Researcher: The target is the bacterial UPF0145 protein AYO38_00315: MTVTTTGGIEGRTVSGYLGIVAGETILGVNVFKDITAGFRNIVGGRSGKYEEELRKGRDTAILELQQRAEELGAHAVVGVKIDYETVGGQMLMVTACGTAVTLS

The starting design is a 79-residue minibinder: NVKKLKKRLLDLAEDLKEEFGGNNLPYLILERLAEKFYKMVDAAEEADDDDDDEILEYMIESFIEVIERKAKRFRRENQ

Co-folded model of the target and the binder:
Amino acid sequence: MTVTTTGGIEGRTVSGYLGIVAGETILGVNVFKDITAGFRNIVGGRSGKYEEELRKGRDTAILELQQRAEELGAHAVVGVKIDYETVGGQMLMVTACGTAVTLS
Amino acid sequence: NVKKLKKRLLDLAEDLKEEFGGNNLPYLILERLAEKFYKMVDAAEEADDDDDDEILEYMIESFIEVIERKAKRFRRENQ
């Protein structure tokens, strides 16, 4: 399933709007501790751990959004926006929302 | 007190659910976040570490503040 930030998909026509879908995830305090330690220890040698945890959080939110779109019978999700919010400096909330559509 | 803060978190989730009324997706997103955070709190309590209680209280308070601020912003923007 195509998930895009654009309002449409080139070469395809939106045939129906099925509604707004969203996915969300929270990275807890242990994730922040790991990110801080990894950053301090690996800045010179480059670490995938910090980037991997951020990527996992975003991918989880997008996966949930896709699953909810599939339940509606969507072919794609357009207009996707991803939001990041820190809580208490130790958690990261990630949300993704967009419009589930059918294509012809 | 973690127990009282957990009750406040559940009350927040219920308030968001009531405001959602089936037609306001921003509130649904906030309600889902509150429910997911509540499950994280339950898991942290089952791990049962004394230091975690103080961190947990701070995180619950911080989470509630963020969610309440976002809900207030959505109310203002939708009125």

Modeller: Every structure and binding effect discussed here is computed, not measured.

Researcher: Would the binder's Y27F+Y58H variant be predicted to bind less well than the starting design?

Modeller: No, it is predicted to bind better, and becomes the running best. On the binder's third helix, Tyr58 rests against target Gly88, which the smaller histidine only grazes. Position 27, on the second helix, makes no lasting contact either way. Binder Leu56 and Met59 now reach target Phe32, so a shift in packing may help, but neither mutation can be credited alone.

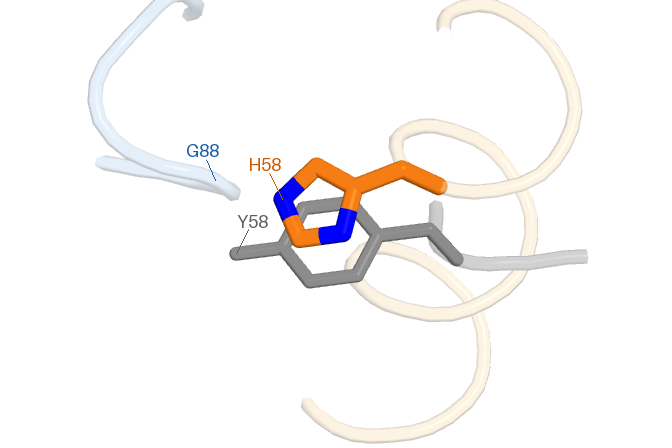
Y58H beside target Gly88, with the old side chain gray, the new one orange and the target blue. In every panel, a dashed line is a polar contact in that particular model; the discussion ignores those that don't recur across predictions.

Researcher: Claim: the K36Y+F63I variant and the running best bind about equally in the predictions. True or false?

Modeller: False; predicted binding is far worse. Binder Lys36, on the second helix, hydrogen-bonds to the backbone of target Glu24 and forms salt bridges with Glu24 and Glu64. Binder Phe63 covers target Ile26, Val87 and Met93. The variant has no reliable pose, but losing the charge or the aromatic packing could account for the drop.

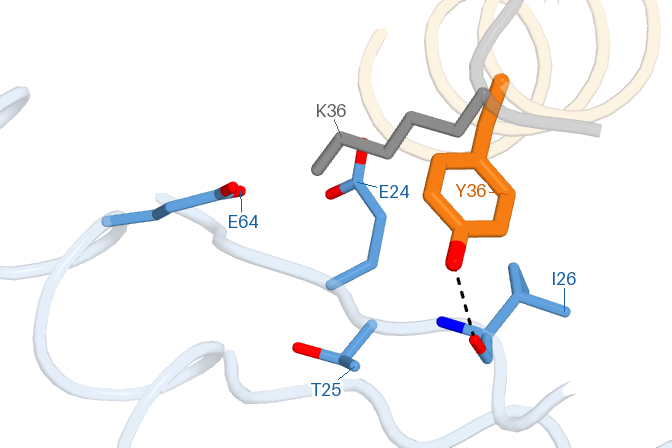
K36Y with target Glu24, Thr25, Ile26 and Glu64.

Researcher: Is modelled binding worse or better with F37L+M59F?

Modeller: Far worse. Binder Phe37 lies against target Ile26, Phe32 and Met91, and binder Met59 against target Phe32, Gln90 and Met91. Leucine may underfill this largely hydrophobic patch, or a rigid ring may not fit where methionine bends. The variant's placement is too uncertain to tell.

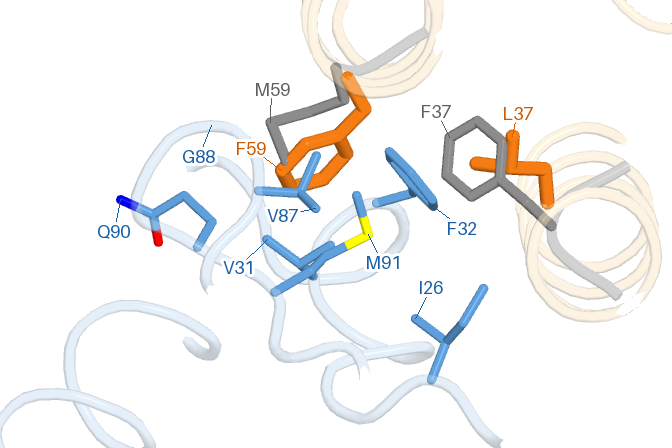
F37L+M59F laid onto the earlier design's pose, near target Ile26, Phe32, Gln90 and Met91.

Researcher: Tell me whether R32K+F63S improves predicted affinity.

Modeller: No, predicted affinity drops sharply, and no dependable complex emerges. Binder Arg32 lies along target Glu24 and Arg68, forming a salt bridge with the glutamate. Lysine keeps that charge, whereas serine removes binder Phe63's hydrophobic ring. I suspect the latter more, though this round doesn't separate them.

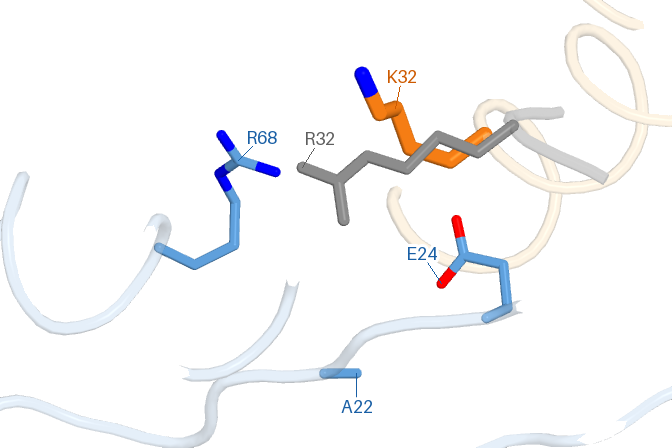
R32K with target Ala22, Glu24 and Arg68.

Researcher: Explain whether the V66F variant gains or loses affinity compared with the running best.

Modeller: It gains predicted affinity and is carried forward. On the third helix, binder Val66 touches only target Val87, while phenylalanine spans the target's strand residues Glu85, Val87 and Met93. That broader coverage plausibly outweighs the loss of a salt bridge between binder Arg69 and target Glu85.

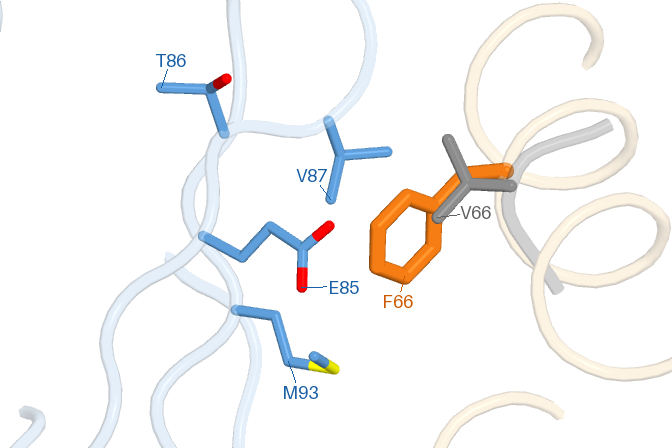
V66F with target Glu85, Thr86, Val87 and Met93.

Researcher: What is your best estimate: does D53L+S62L strengthen, weaken or preserve binding?

Modeller: It strengthens binding, by this prediction, and both mutations join the running best. Binder Ser62 only brushes target Val87, Gly88 and Met91; leucine settles against target Gly88 and Gln90. Its longer nonpolar side chain may fill a gap. Binder position 53 has no persistent contact before or after, although it could contribute indirectly.

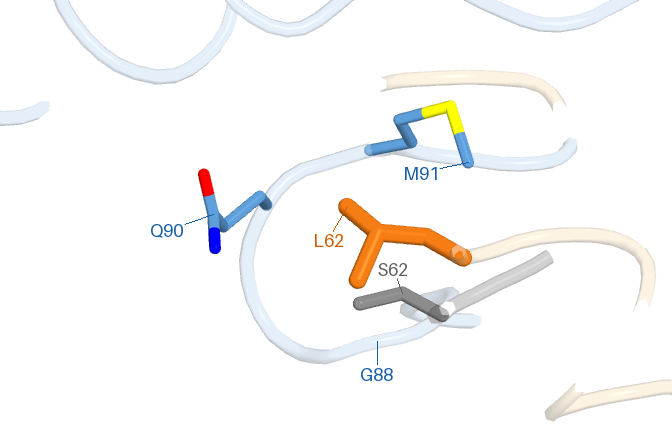
S62L with target Gly88, Gln90 and Met91.

Researcher: Would the L62V variant bind less well than the running best?

Modeller: No, it is expected to bind about as well, and binder Leu62 stays. Valine keeps the contact with target Gly88 and trades Gln90 for Val87 and Met91. This spot seems to accept either aliphatic shape.

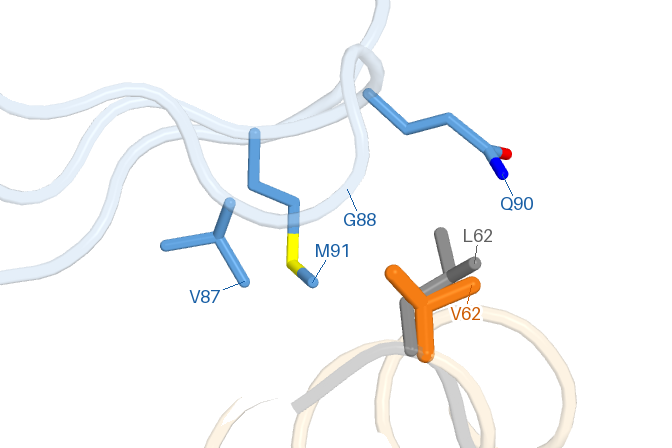
L62V with target Val87, Gly88, Gln90 and Met91.

Researcher: Claim: the L25D+K36L variant and the running best bind about equally. True or false?

Modeller: False; computed binding is much weaker, with no trustworthy pose. Binder Leu25 sits against target Ala22, where aspartate would put a charge beside a methyl group. Leucine at binder position 36 can supply neither lysine's hydrogen bond to target Glu24 nor its salt bridge to Glu64. Either change could be costly.

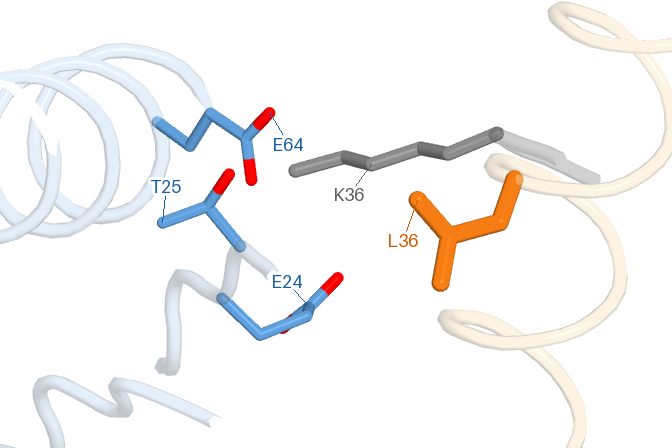
K36L laid onto the earlier design's pose, near target Glu24, Thr25 and Glu64.

Researcher: Is binding worse or better with R32Y+F66N?

Modeller: Far worse, in the prediction. Tyrosine lacks the charge that pairs binder Arg32 with target Glu24, and small, polar asparagine is unlikely to cover target Val87 and Met93 as binder Phe66 does. This is inference, since the variant cannot be placed reliably.

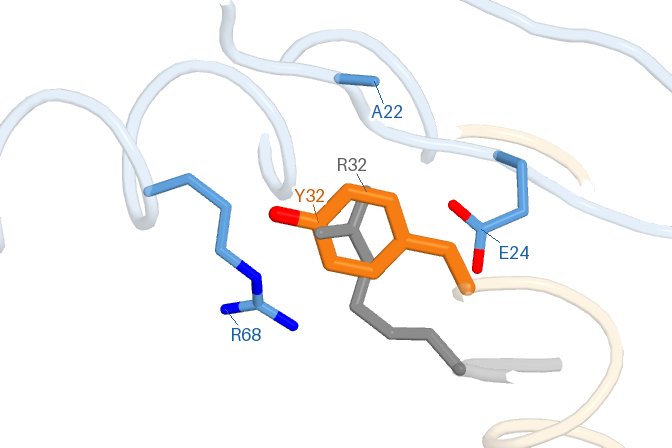
R32Y with target Ala22, Glu24 and Arg68.

Researcher: Tell me whether M59Y+L62Y improves affinity.

Modeller: No, modelled affinity falls steeply. Binder Tyr59 keeps methionine's contacts with target Val29 and Met91 and adds Phe32 and Gln90. Binder Tyr62 meets target Gly88 and Gln90, just as leucine does. Binder His58 loses a hydrogen bond to target Gln90, perhaps through crowding, but the contacts don't readily explain so large a drop.

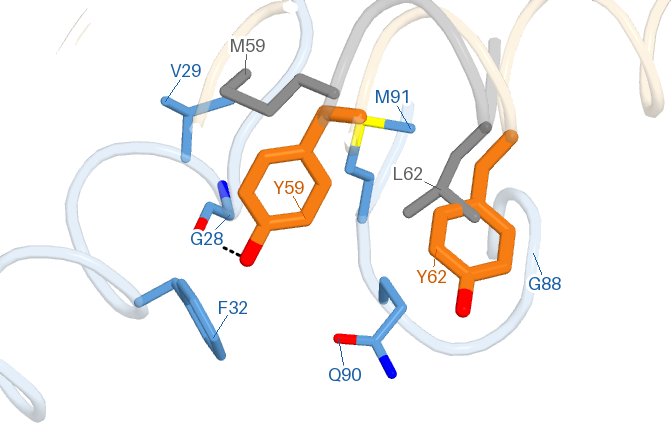
M59Y+L62Y with target Val29, Phe32, Gly88, Gln90 and Met91.

Researcher: Explain whether the K36R+K70Y variant gains or loses affinity.

Modeller: It loses a great deal of predicted affinity, and its pose is uncertain. Tyrosine cannot keep binder Lys70's salt bridge to target Glu85. Arginine preserves binder Lys36's charge, but its broad, flat tip may not suit the site between target Glu64 and the backbone of Glu24.

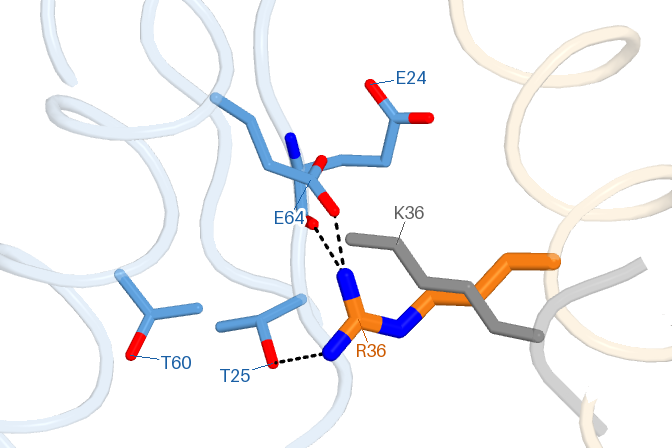
K36R with target Glu24, Thr25, Thr60 and Glu64.

Researcher: By your best estimate, does I29Y+R32A strengthen, weaken or preserve binding?

Modeller: It weakens it greatly, by this computed estimate. On the second helix, binder Ile29 nestles against target Ala22, Glu24 and Thr95. Tyrosine may be too bulky there, while alanine removes binder Arg32's salt bridge and packing. No credible pose is available to check either idea.

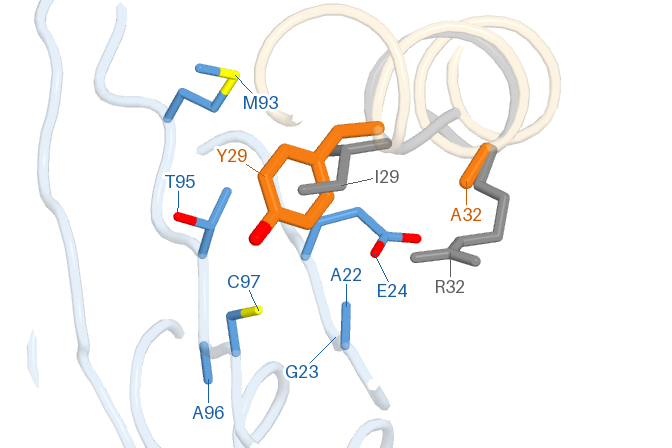
I29Y+R32A with target Ala22, Glu24, Met93 and Thr95.

Researcher: Would the I29R variant bind less well than the running best?

Modeller: Yes, it is predicted to bind far less well, with no settled placement. Here a single mutation is responsible. Although target Glu24 offers an opposite charge, the spot by target Ala22 and Thr95 apparently prefers a compact hydrophobic side chain, and nearby target Arg68 may repel another arginine.

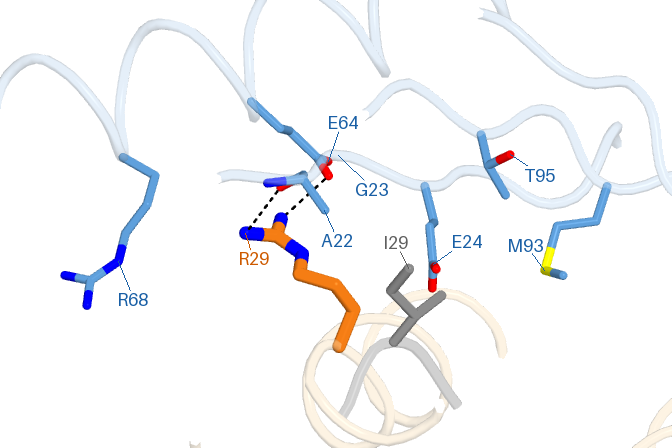
I29R with target Ala22, Glu24, Arg68 and Thr95.

Researcher: Claim: the I55T+M59E variant and the running best bind about equally. True or false?

Modeller: False; it is predicted to bind far better and becomes the running best. Binder Glu59 retains methionine's packing with target Val29 and Met91, adds Gly28, and hydrogen-bonds to the backbone of Val29. A carboxylate is a good partner for a backbone NH, which may explain the gain. However, binder Thr55 also skims target Val29 and Asn30, whereas Ile55 has no stable contact, so the credit belongs to the pair.

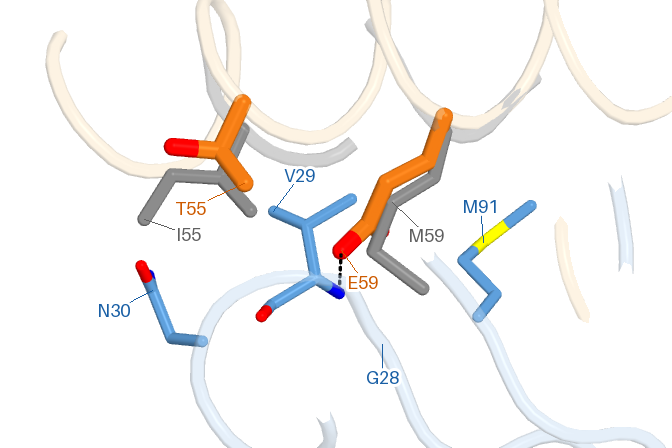
I55T+M59E with target Gly28, Val29, Asn30 and Met91.

Researcher: Is binding worse or better with K7R?

Modeller: Neither; predicted binding is about unchanged, and binder Lys7 stays. This first-helix position keeps its charge and has no sustained target contact with either side chain, which probably explains the indifference.

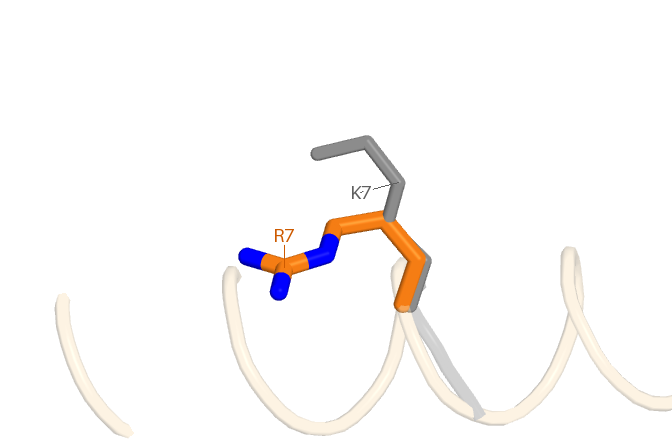
K7R, with no target residue close enough to be drawn.

Researcher: Tell me whether G22R+L25I improves affinity.

Modeller: No, computed affinity drops heavily, leaving the pose in doubt. Binder Gly22 sits in a loop with no regular target contact, but may allow a bend that arginine resists. Binder Leu25 touches target Ala22, and beta-branched isoleucine could disturb that fit or its own helix. The contacts don't settle the cause.

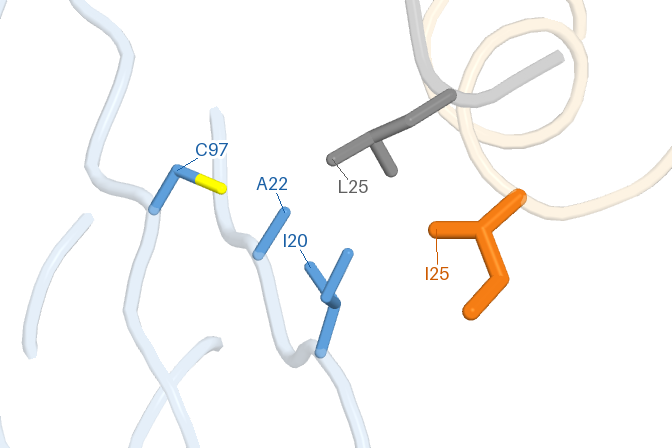
L25I with target Ile20, Ala22 and Cys97.

Researcher: Which design is best overall?

Modeller: The one carrying Y27F+D53L+I55T+Y58H+M59E+S62L+V66F, which has a confidently modelled interface and is predicted to bind far better than the start: NVKKLKKRLLDLAEDLKEEFGGNNLPFLILERLAEKFYKMVDAAEEADDDDDLETLEHEIELFIEFIERKAKRFRRENQ

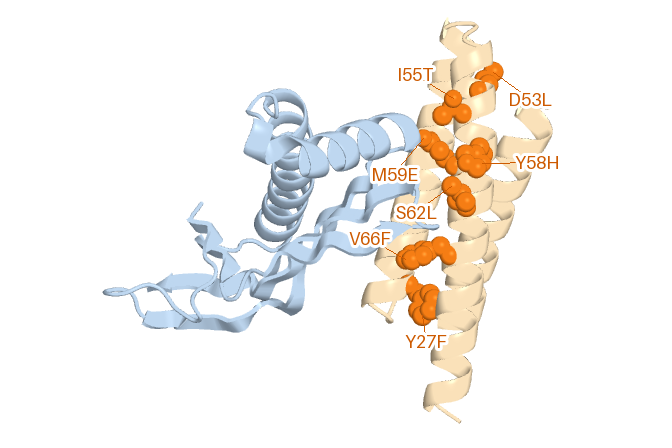
The whole final complex, with the target pale blue, the binder pale orange and side chains that differ from the start as orange spheres.

Researcher: What does this target want from a binder?

Modeller: The predictions favor two helices combining hydrophobic packing with well-placed charges. On the binder's second helix, Leu25, Ile29, Leu33 and Phe37 cover the target's strands around Ala22, Ile26, Met91, Met93 and Thr95. Binder Arg32 and Lys36 pair with target Glu24 and Glu64, respectively.

On the third helix, they favor Phe66 over target Val87 and Met93, leucine or valine at binder position 62, and Thr55 together with Glu59, which reaches the backbone of target Val29. Binder His58 hydrogen-bonds to target Gln90, and binder Lys70 pairs with target Glu85.

The predictions disfavor arginine at binder position 29. They also caution against tyrosines at both 59 and 62, and against replacing binder Leu25, Arg32, Lys36, Phe37, Phe63 or Lys70, though that evidence comes from paired mutations and cannot assign individual blame.